Ranking minibinder variants against a Paenibacillus GIY-YIG nuclease family protein

The target is a GIY-YIG nuclease family protein from Paenibacillus. Its site is mostly helical, with a hydrophobic patch alongside an arginine-rich surface.

Target sequence: MEQERVIGVYEVTNTKNGRVFVGSSSNMNGAWSRARFELGFGVHPNKELQSDWKTYGADAFEFQVADQLKLKDKLRHDYKDVLDLTGEGEAARKMRDLRKDAIKLEEKWLELLREQGKNVYNK

Starting minibinder, 68 residues: PSEKEIIFADIGEILKGHMRFMKRAEKFARKYGPSKDDADLFLARLDEFEDSFLDSMMGIYRFVEAAN

Predicted structure:
């Protein structure tokens, strides 16, 4: 069975106050696990989300995939080193470009939520 | 504290140091990179490192968490 990498945008919602954090990930399959790992160790980049995680507890939060990039080529989980046969960093550059595209999609999603009057953790 | 708690504290400190390194390295590349292409490659390598590092740390955390 082949695993395909999903790159896109997710939402973490505080169900106690309705506040939403919008994030992007170059590997959506692991995005929630990584967010919980960072939040559990107190090292999440968003300090207001980090604070509310501590205050409300992990069970207060829900994860949802909001959107994903449409990829021209399939990307396999854990195959990026194999694709870089020349050692010139082509796979790494490709993944960084896709990450930049995911960040642009995140910004678009944030604008939509703010236009709807949603309370967000993002600055 | 228990041995498990000591390892969790160490994991936390490693994660803080990693985040500090990533932020500084990214800023350095944007400010001082010899060319846009060289800076882009360096940043792409940092992304690879971050993914590999976090995957490894999560695996280590799971093992320690499950230990009795």
């Amino acid at each position: 069975m082949e695993q395909e990498r999903v790159i896109g945008v997710y939402e973490v919602t505080n169900t106690k106050n309705g506040r939403v954090f919008v994030g992007s990930s170059s590997n959506m399959n692991g995005a929630w696990s990584r967010a919980r790992f960072e939040l559990g160790f107190g090292v999440h980049p968003n300090k207001e989300l980090q604070s509310d995680w501590k205050t409300y507890g992990a069970d207060a939060f829900e994860f949802q995939v909001a959107d994903q990039l449409k990829l021209k080529d399939k990307l396999r989980h854990d195959y990026k080193d194999v694709l870089d046969l020349t050692g010139e960093g082509e796979a790494a550059r490709k993944m960084r470009d896709l990450r930049k595209d995911a960040i642009k999609l995140e910004e678009k999603w944030l604008e939509l939520l703010r236009e709807q009057g949603k309370n967000v953790y993002n600055k | 504290p228990s041995e498990k708690e000591i390892i969790f504290a160490d994991i936390g400190e490693i994660l803080k140091g990693h985040m500090r390194f990533m932020k500084r390295a990214e800023k350095f590349a944007r400010k001082y990179g010899p060319s846009k292409d060289d800076a882009d490659l360096f940043l792409a390598r940092l992304d690879e490192f971050e993914d590999s590092f976090l995957d490894s740390m999560m695996g280590i955390y799971r093992f320690v968490e499950a230990a009795n």

Every structure and binding verdict here comes from computation, not experiment.

At the start, binder Ile11, Leu15 and Met19 in helix 1 and Met57, Met58 and Tyr61 in helix 2 cover the patch formed by target Phe37, Phe41, Val43 and Pro45. Aspartates along helix 2 pair with target Arg34, Arg96 and Arg99. Each candidate is made from the incumbent, the best design so far, and compared with it. All mutations are in the binder.

1. Met19Leu alters a helix 1 residue touching target Val43 and Pro45, and Asp55Tyr replaces a helix 2 acid paired with target Arg34. The candidate is a poorer predicted binder. Leu19 only grazes Val43, and Tyr55 finds no lasting partner. Binder Glu50 picks up Arg34, but apparently cannot offset the shorter reach at 19, the lost acid at 55, or both.

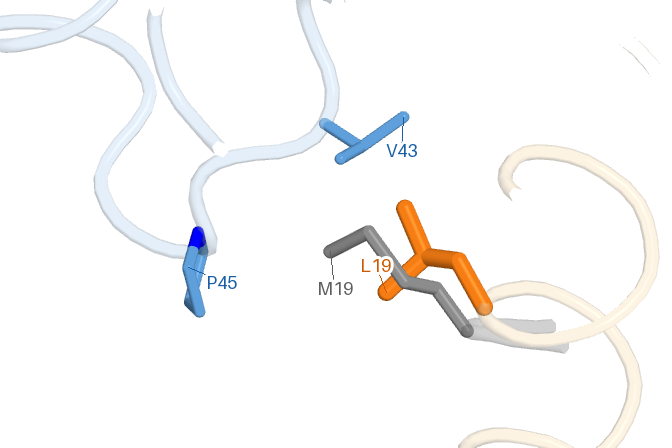
Met19Leu, with the old side chain in gray, the new one in orange, and target Val43 and Pro45 in blue. Throughout, dashed lines are the polar contacts of just the one model drawn; a bond that most other predictions lack is treated as absent in the text.

2. Leu15Phe enlarges a helix 1 residue nestled against target Phe37, Phe41 and Val43, while Leu43Ile reshapes a helix 2 contact with target Arg96. This pair is predicted to bind more weakly. Phe15 keeps the same partners, but Ile43 loses Arg96 and nearby contacts rearrange. Either the bulkier ring or the altered branching could be responsible.

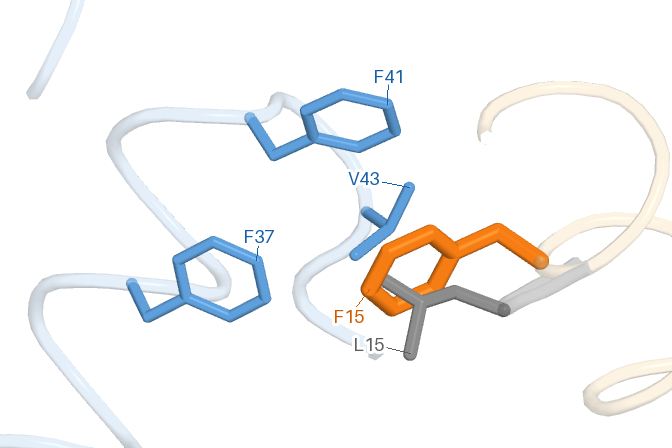
Leu15Phe beside target Phe37, Phe41 and Val43.

3. Asp10Glu lengthens a helix 1 acid that has no consistent contact with the target. The result is a better predicted binder and becomes the incumbent. Glu10 also lacks a partner, but the pose shifts: binder Asp40 settles against target Arg96 and Lys100, while binder Asp37 and Leu41 let go of target Arg93. The effect seems indirect, perhaps reflecting glutamate's greater preference for helices.

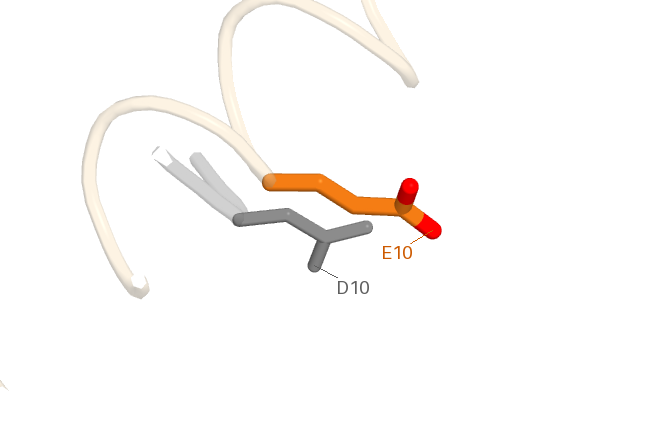
Asp10Glu, with no target residue near enough to draw.

4. Leu15Glu and Leu54Glu put acids in place of two leucines, the first touching target Phe37, Phe41 and Val43, the second lying in helix 2 against target Arg34 and Glu38. Predicted binding is far weaker. The binder can no longer be placed reliably, so new contacts cannot be assigned. Burying charge among hydrophobic groups is probably costly, and Glu54 may also repel Glu38.

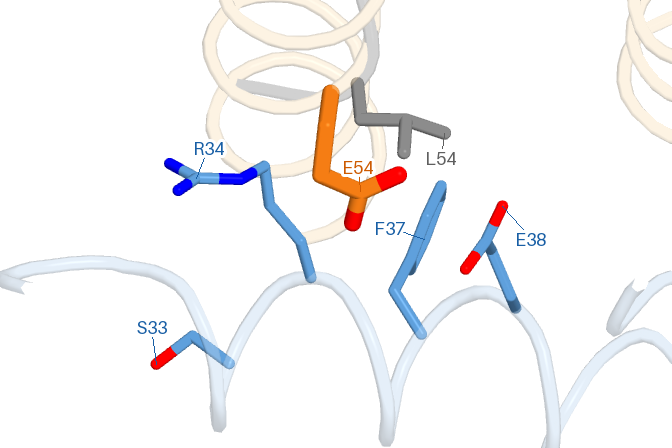
Leu54Glu, overlaid on the incumbent's pose, with target Ser33, Arg34, Phe37 and Glu38.

5. Leu15Phe, facing the target's hydrophobic patch, now comes with Glu48Phe, at a helix 2 acid that pairs with target Arg5 and touches Val82. This is a much poorer predicted binder. Phe15 retains the leucine's neighbors, while Phe48 lies against target Tyr79 and Leu83 instead. Those nonpolar contacts may not repay the lost salt bridge, though Phe15 could share the blame.

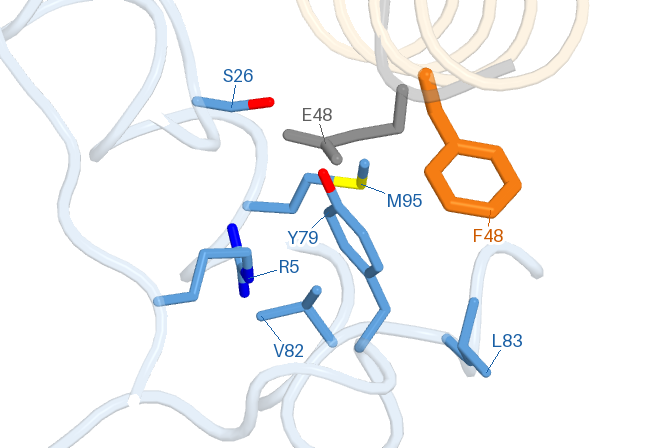
Glu48Phe among target Arg5, Ser26, Tyr79, Val82, Leu83 and Met95.

6. Met19Gln changes a contact with target Val43, and Ala44Gln enlarges a small helix 2 residue next to target Arg96 and Arg99. Together they are expected to hurt binding badly. Gln19 hydrogen-bonds to the Val43 backbone, and Gln44 meets target Ala92, Met95 and Arg96. Crowding where alanine sat is plausible, but the two effects cannot be separated.

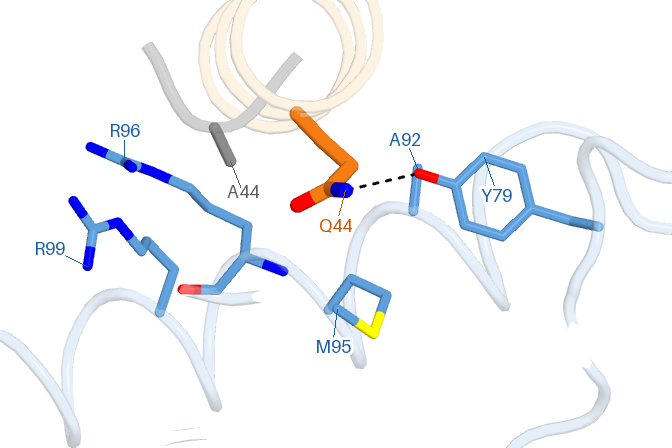
Ala44Gln with target Tyr79, Ala92, Met95, Arg96 and Arg99.

7. Asp55Gly removes a side chain that forms a salt bridge with target Arg34 and a hydrogen bond with target Tyr79. The candidate is predicted to bind more weakly. Gly55 makes neither interaction, and binder Glu48 loses target Arg5, although binder Glu50 again turns to Arg34. The missing carboxylate probably matters, and glycine may also loosen the helix.

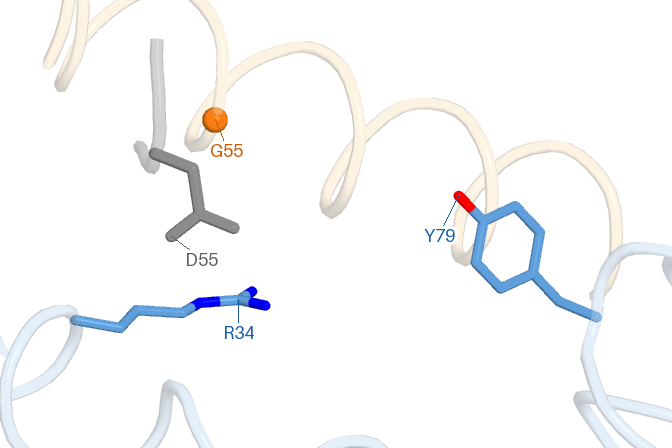
Asp55Gly near target Arg34 and Tyr79.

8. Leu43Val shortens a residue touching target Arg99, while Met58Glu charges a helix 2 position resting against target Ser33, Arg34 and Phe37. A far poorer predicted binder results. Val43 scarcely reaches Arg99. Glu58 hydrogen-bonds to Ser33 and stays against Phe37, but loses Arg34. A carboxylate beside the aromatic ring is a likely cost, possibly compounded by the shorter valine.

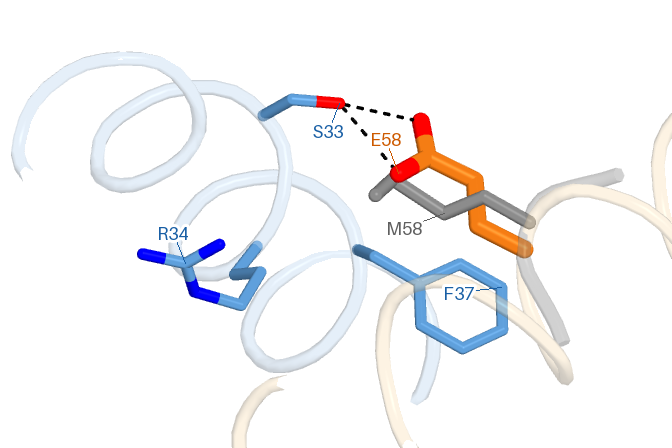
Met58Glu beside target Ser33, Arg34 and Phe37.

9. Leu15Val trims the side chain that spans target Phe37, Phe41 and Val43. The mutation is expected to hurt. Val15 reaches only Phe41, although binder Leu54 now meets Phe37. Since valine is also hydrophobic, this single change suggests that the patch needs leucine's length as well as its nonpolar character.

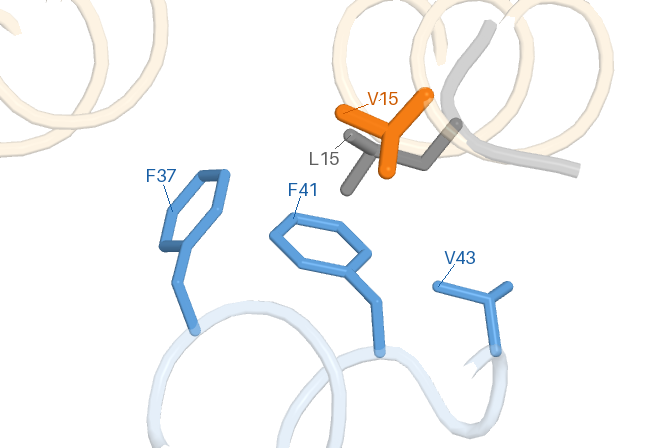
Leu15Val with target Phe37, Phe41 and Val43.

10. Gly33Ala adds a methyl group in the loop between the binder's helices, where the glycine has no regular target partner. The candidate is predicted to bind more tightly and takes over as incumbent, keeping Glu10. Ala33 stays off the target too, so contacts do not explain the gain. A less flexible loop might help hold the helices in position.

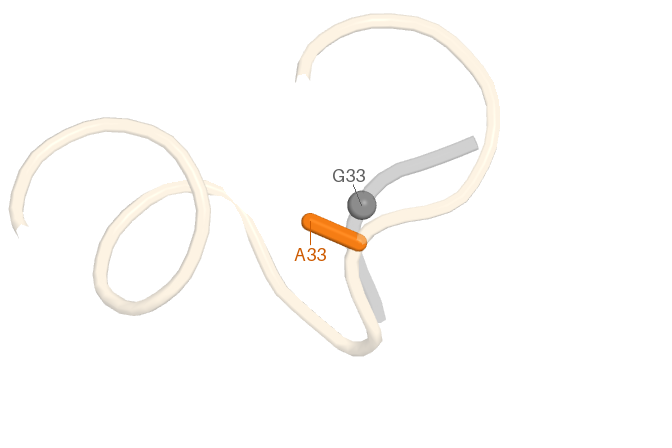
Gly33Ala, with no target residue within drawing distance.

11. Leu41Met and Glu50His both fall in helix 2, where the leucine touches target Ala92 and Arg96 and the glutamate sits near the like charge of target Glu38. This better predicted binder becomes the incumbent, and both mutations are carried forward. Met41 adds target Arg93 to the leucine's contacts, and His50 hydrogen-bonds to Glu38. Relieved repulsion, broader packing or both could account for the gain.

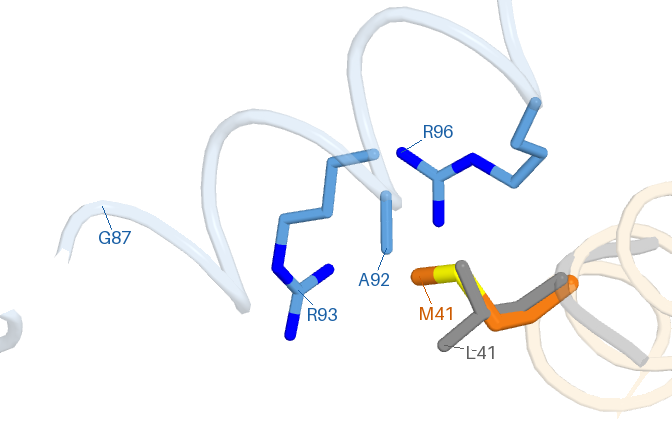
Leu41Met with target Gly87, Ala92, Arg93 and Arg96.

12. Leu15Val is tried in the new incumbent, whose leucine still touches target Phe37, Phe41 and Val43. Binding is again predicted to weaken. Val15 holds Phe41 and Val43 this time, but misses Phe37. That loss is common to both backgrounds, suggesting that reaching Phe37 is part of the leucine's job.

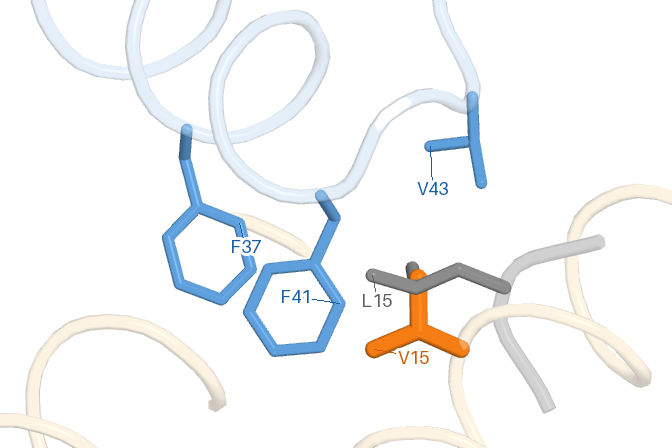
Leu15Val next to target Phe37, Phe41 and Val43.

13. Met19Lys introduces a positive charge where methionine lies against target Val43 and Pro45. Predicted binding is about the same, and the incumbent stays. Lys19 keeps Val43, gives up Pro45 and hydrogen-bonds to the backbone of target His44. Its long hydrocarbon stem seems to stand in for methionine while its tip finds a polar partner.

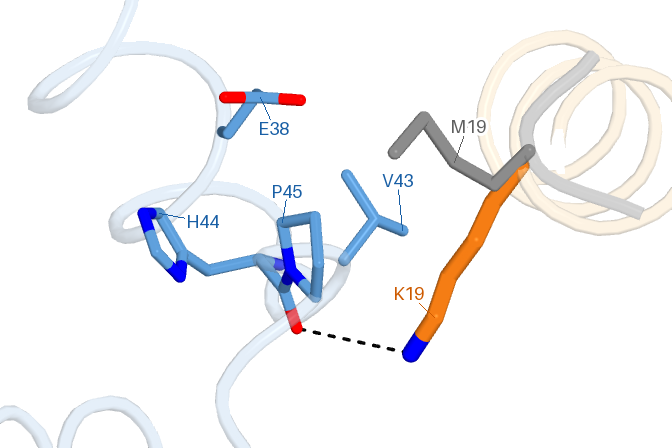
Met19Lys among target Glu38, Val43, His44 and Pro45.

14. Asp51Glu extends a helix 2 acid that leans on target Arg34 and forms a salt bridge with it. The prediction hardly moves, so Asp51 remains. Glu51 preserves the bridge and adds hydrogen bonds to target Ser25, Ser26 and the backbone of Asn27. Such bonds may do little more than replace those the same groups would make with water.

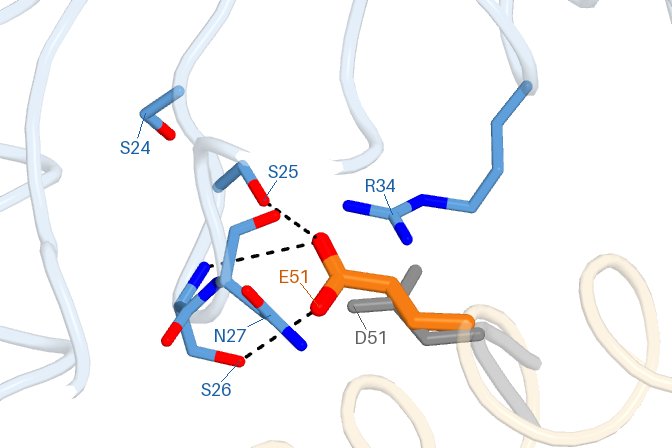
Asp51Glu with target Ser24, Ser25, Ser26, Asn27 and Arg34.

15. Asp51Asn neutralizes the same partner of target Arg34 while preserving its size. It is expected neither to help nor to hurt, and is not kept. Asn51 hydrogen-bonds to Arg34, while binder Asp47 trades its salt bridge with target Arg99 for a hydrogen bond to target Ser26. A polar partner for Arg34 appears sufficient at position 51.

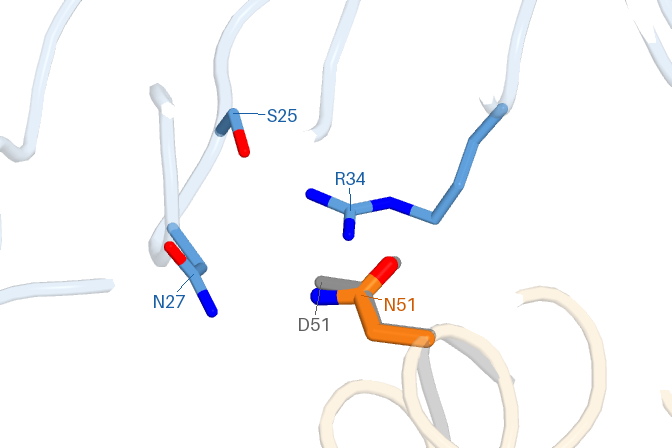
Asp51Asn near target Ser25, Asn27 and Arg34.

16. Met41Leu restores leucine at the contact with target Ala92, Arg93 and Arg96, and Asn68Gln changes the binder's last residue, which has no stable target contact. Predicted binding is essentially level, leaving the incumbent in place. Leu41 touches the same residues, and Gln68 remains free. This points to His50 as the likelier source of the gain in candidate 11.

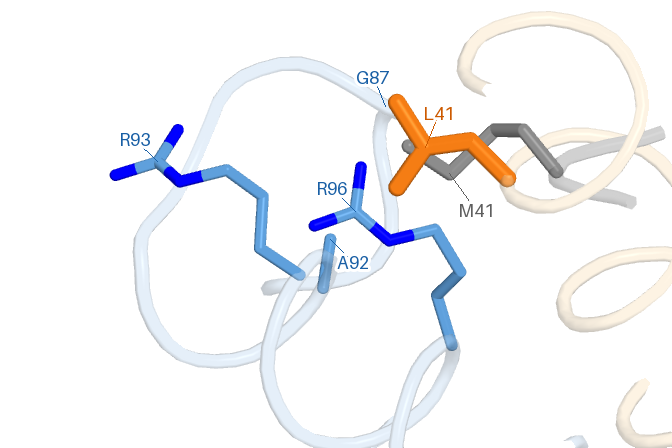
Met41Leu beside target Gly87, Ala92, Arg93 and Arg96.

17. Tyr61Phe removes the hydroxyl from a helix 2 ring lying against target Phe37 and Phe41. The candidate is a comparable predicted binder, and Tyr61 is retained. Phe61 meets both phenylalanines, so the ring probably supplies the useful contact, with little help from the hydroxyl.

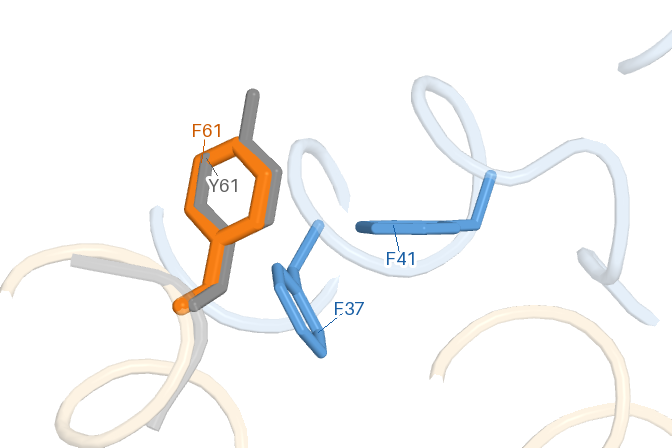
Tyr61Phe with target Phe37 and Phe41.

18. Asp40Tyr replaces a helix 2 acid that touches target Arg96 and forms a salt bridge with target Lys100. This candidate is predicted to bind more weakly. Tyr40 touches both and reaches target Ile103, but the bridge is gone, and binder Ala44 shifts from target Arg96 to Arg99. On this basic surface, the charge seems worth more than extra bulk.

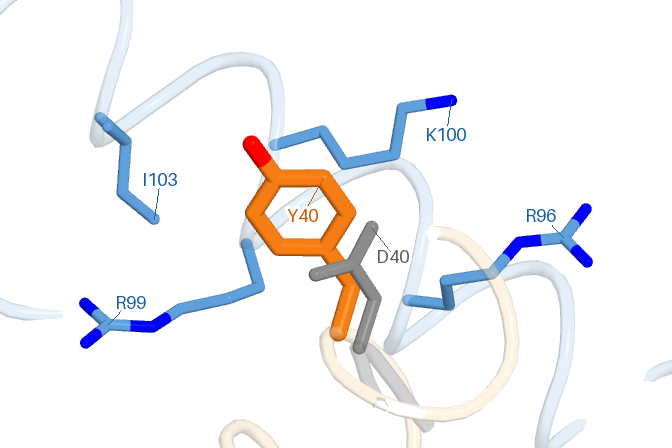
Asp40Tyr among target Arg96, Arg99, Lys100 and Ile103.

19. Met41Leu, at the contact with target Ala92, Arg93 and Arg96, is combined with Asp51Asn, at a salt bridge to target Arg34. Little changes in predicted binding, and the incumbent stands. Leu41 keeps the methionine's partners, while Asn51 hydrogen-bonds to Arg34 and touches target Tyr79. Both mutations seem tolerated together because each preserves its main contacts.

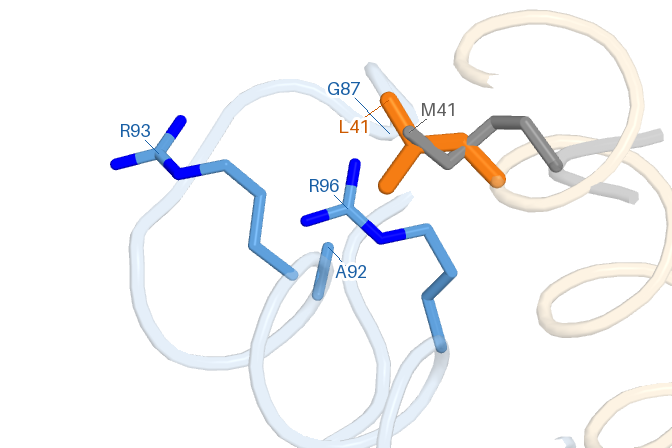
Met41Leu near target Gly87, Ala92, Arg93 and Arg96.

The best design overall is candidate 11, which carries Asp10Glu, Gly33Ala, Leu41Met and Glu50His. It is a far better predicted binder than the start, and its interface is modelled with confidence.

Final sequence: PSEKEIIFAEIGEILKGHMRFMKRAEKFARKYAPSKDDADMFLARLDEFHDSFLDSMMGIYRFVEAAN

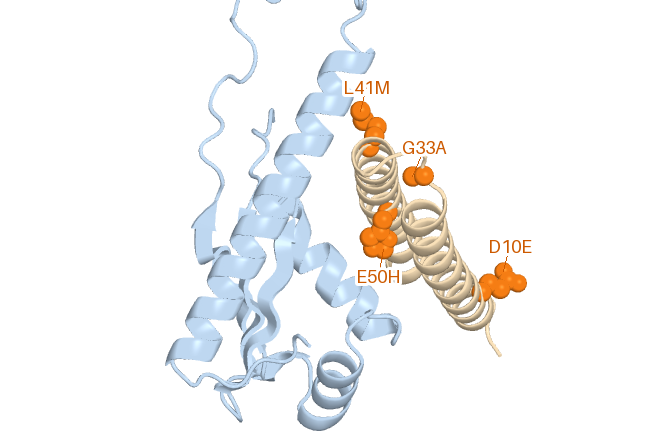
The whole final complex, with the target in pale blue, the binder in pale orange and side chains that differ from the start as orange spheres.

Against this target, the predictions favor nonpolar cover for the patch around its Phe37, Phe41 and Val43, supplied by binder Ile11, Leu15, Met19, Met57, Met58 and Tyr61. Position 15 does best with leucine, while 61 accepts either tyrosine or phenylalanine and 19 accepts a long lysine. Nearby, binder Leu54 rests against target Arg34 and Glu38.

For the basic surface, they favor acids along helix 2: binder Asp40 for target Lys100, Asp47 for Arg99, Glu48 for Arg5 and Asp55 for Arg34. Binder position 51 can be acidic or asparagine, and 41 methionine or leucine. Opposite target Glu38, a hydrogen-bonding histidine at 50 appears preferable to another acid. Away from the interface, binder Glu10 and Ala33 are favored for reasons that seem indirect.

The predictions argue against shortening binder Leu15 or removing the acids at 40 and 55. With less certainty, because these mutations came in pairs, they also discourage acids at 15, 54 and 58, phenylalanine at 15 or 48, and a larger residue at 44. Added contacts alone are no guarantee of tighter predicted binding.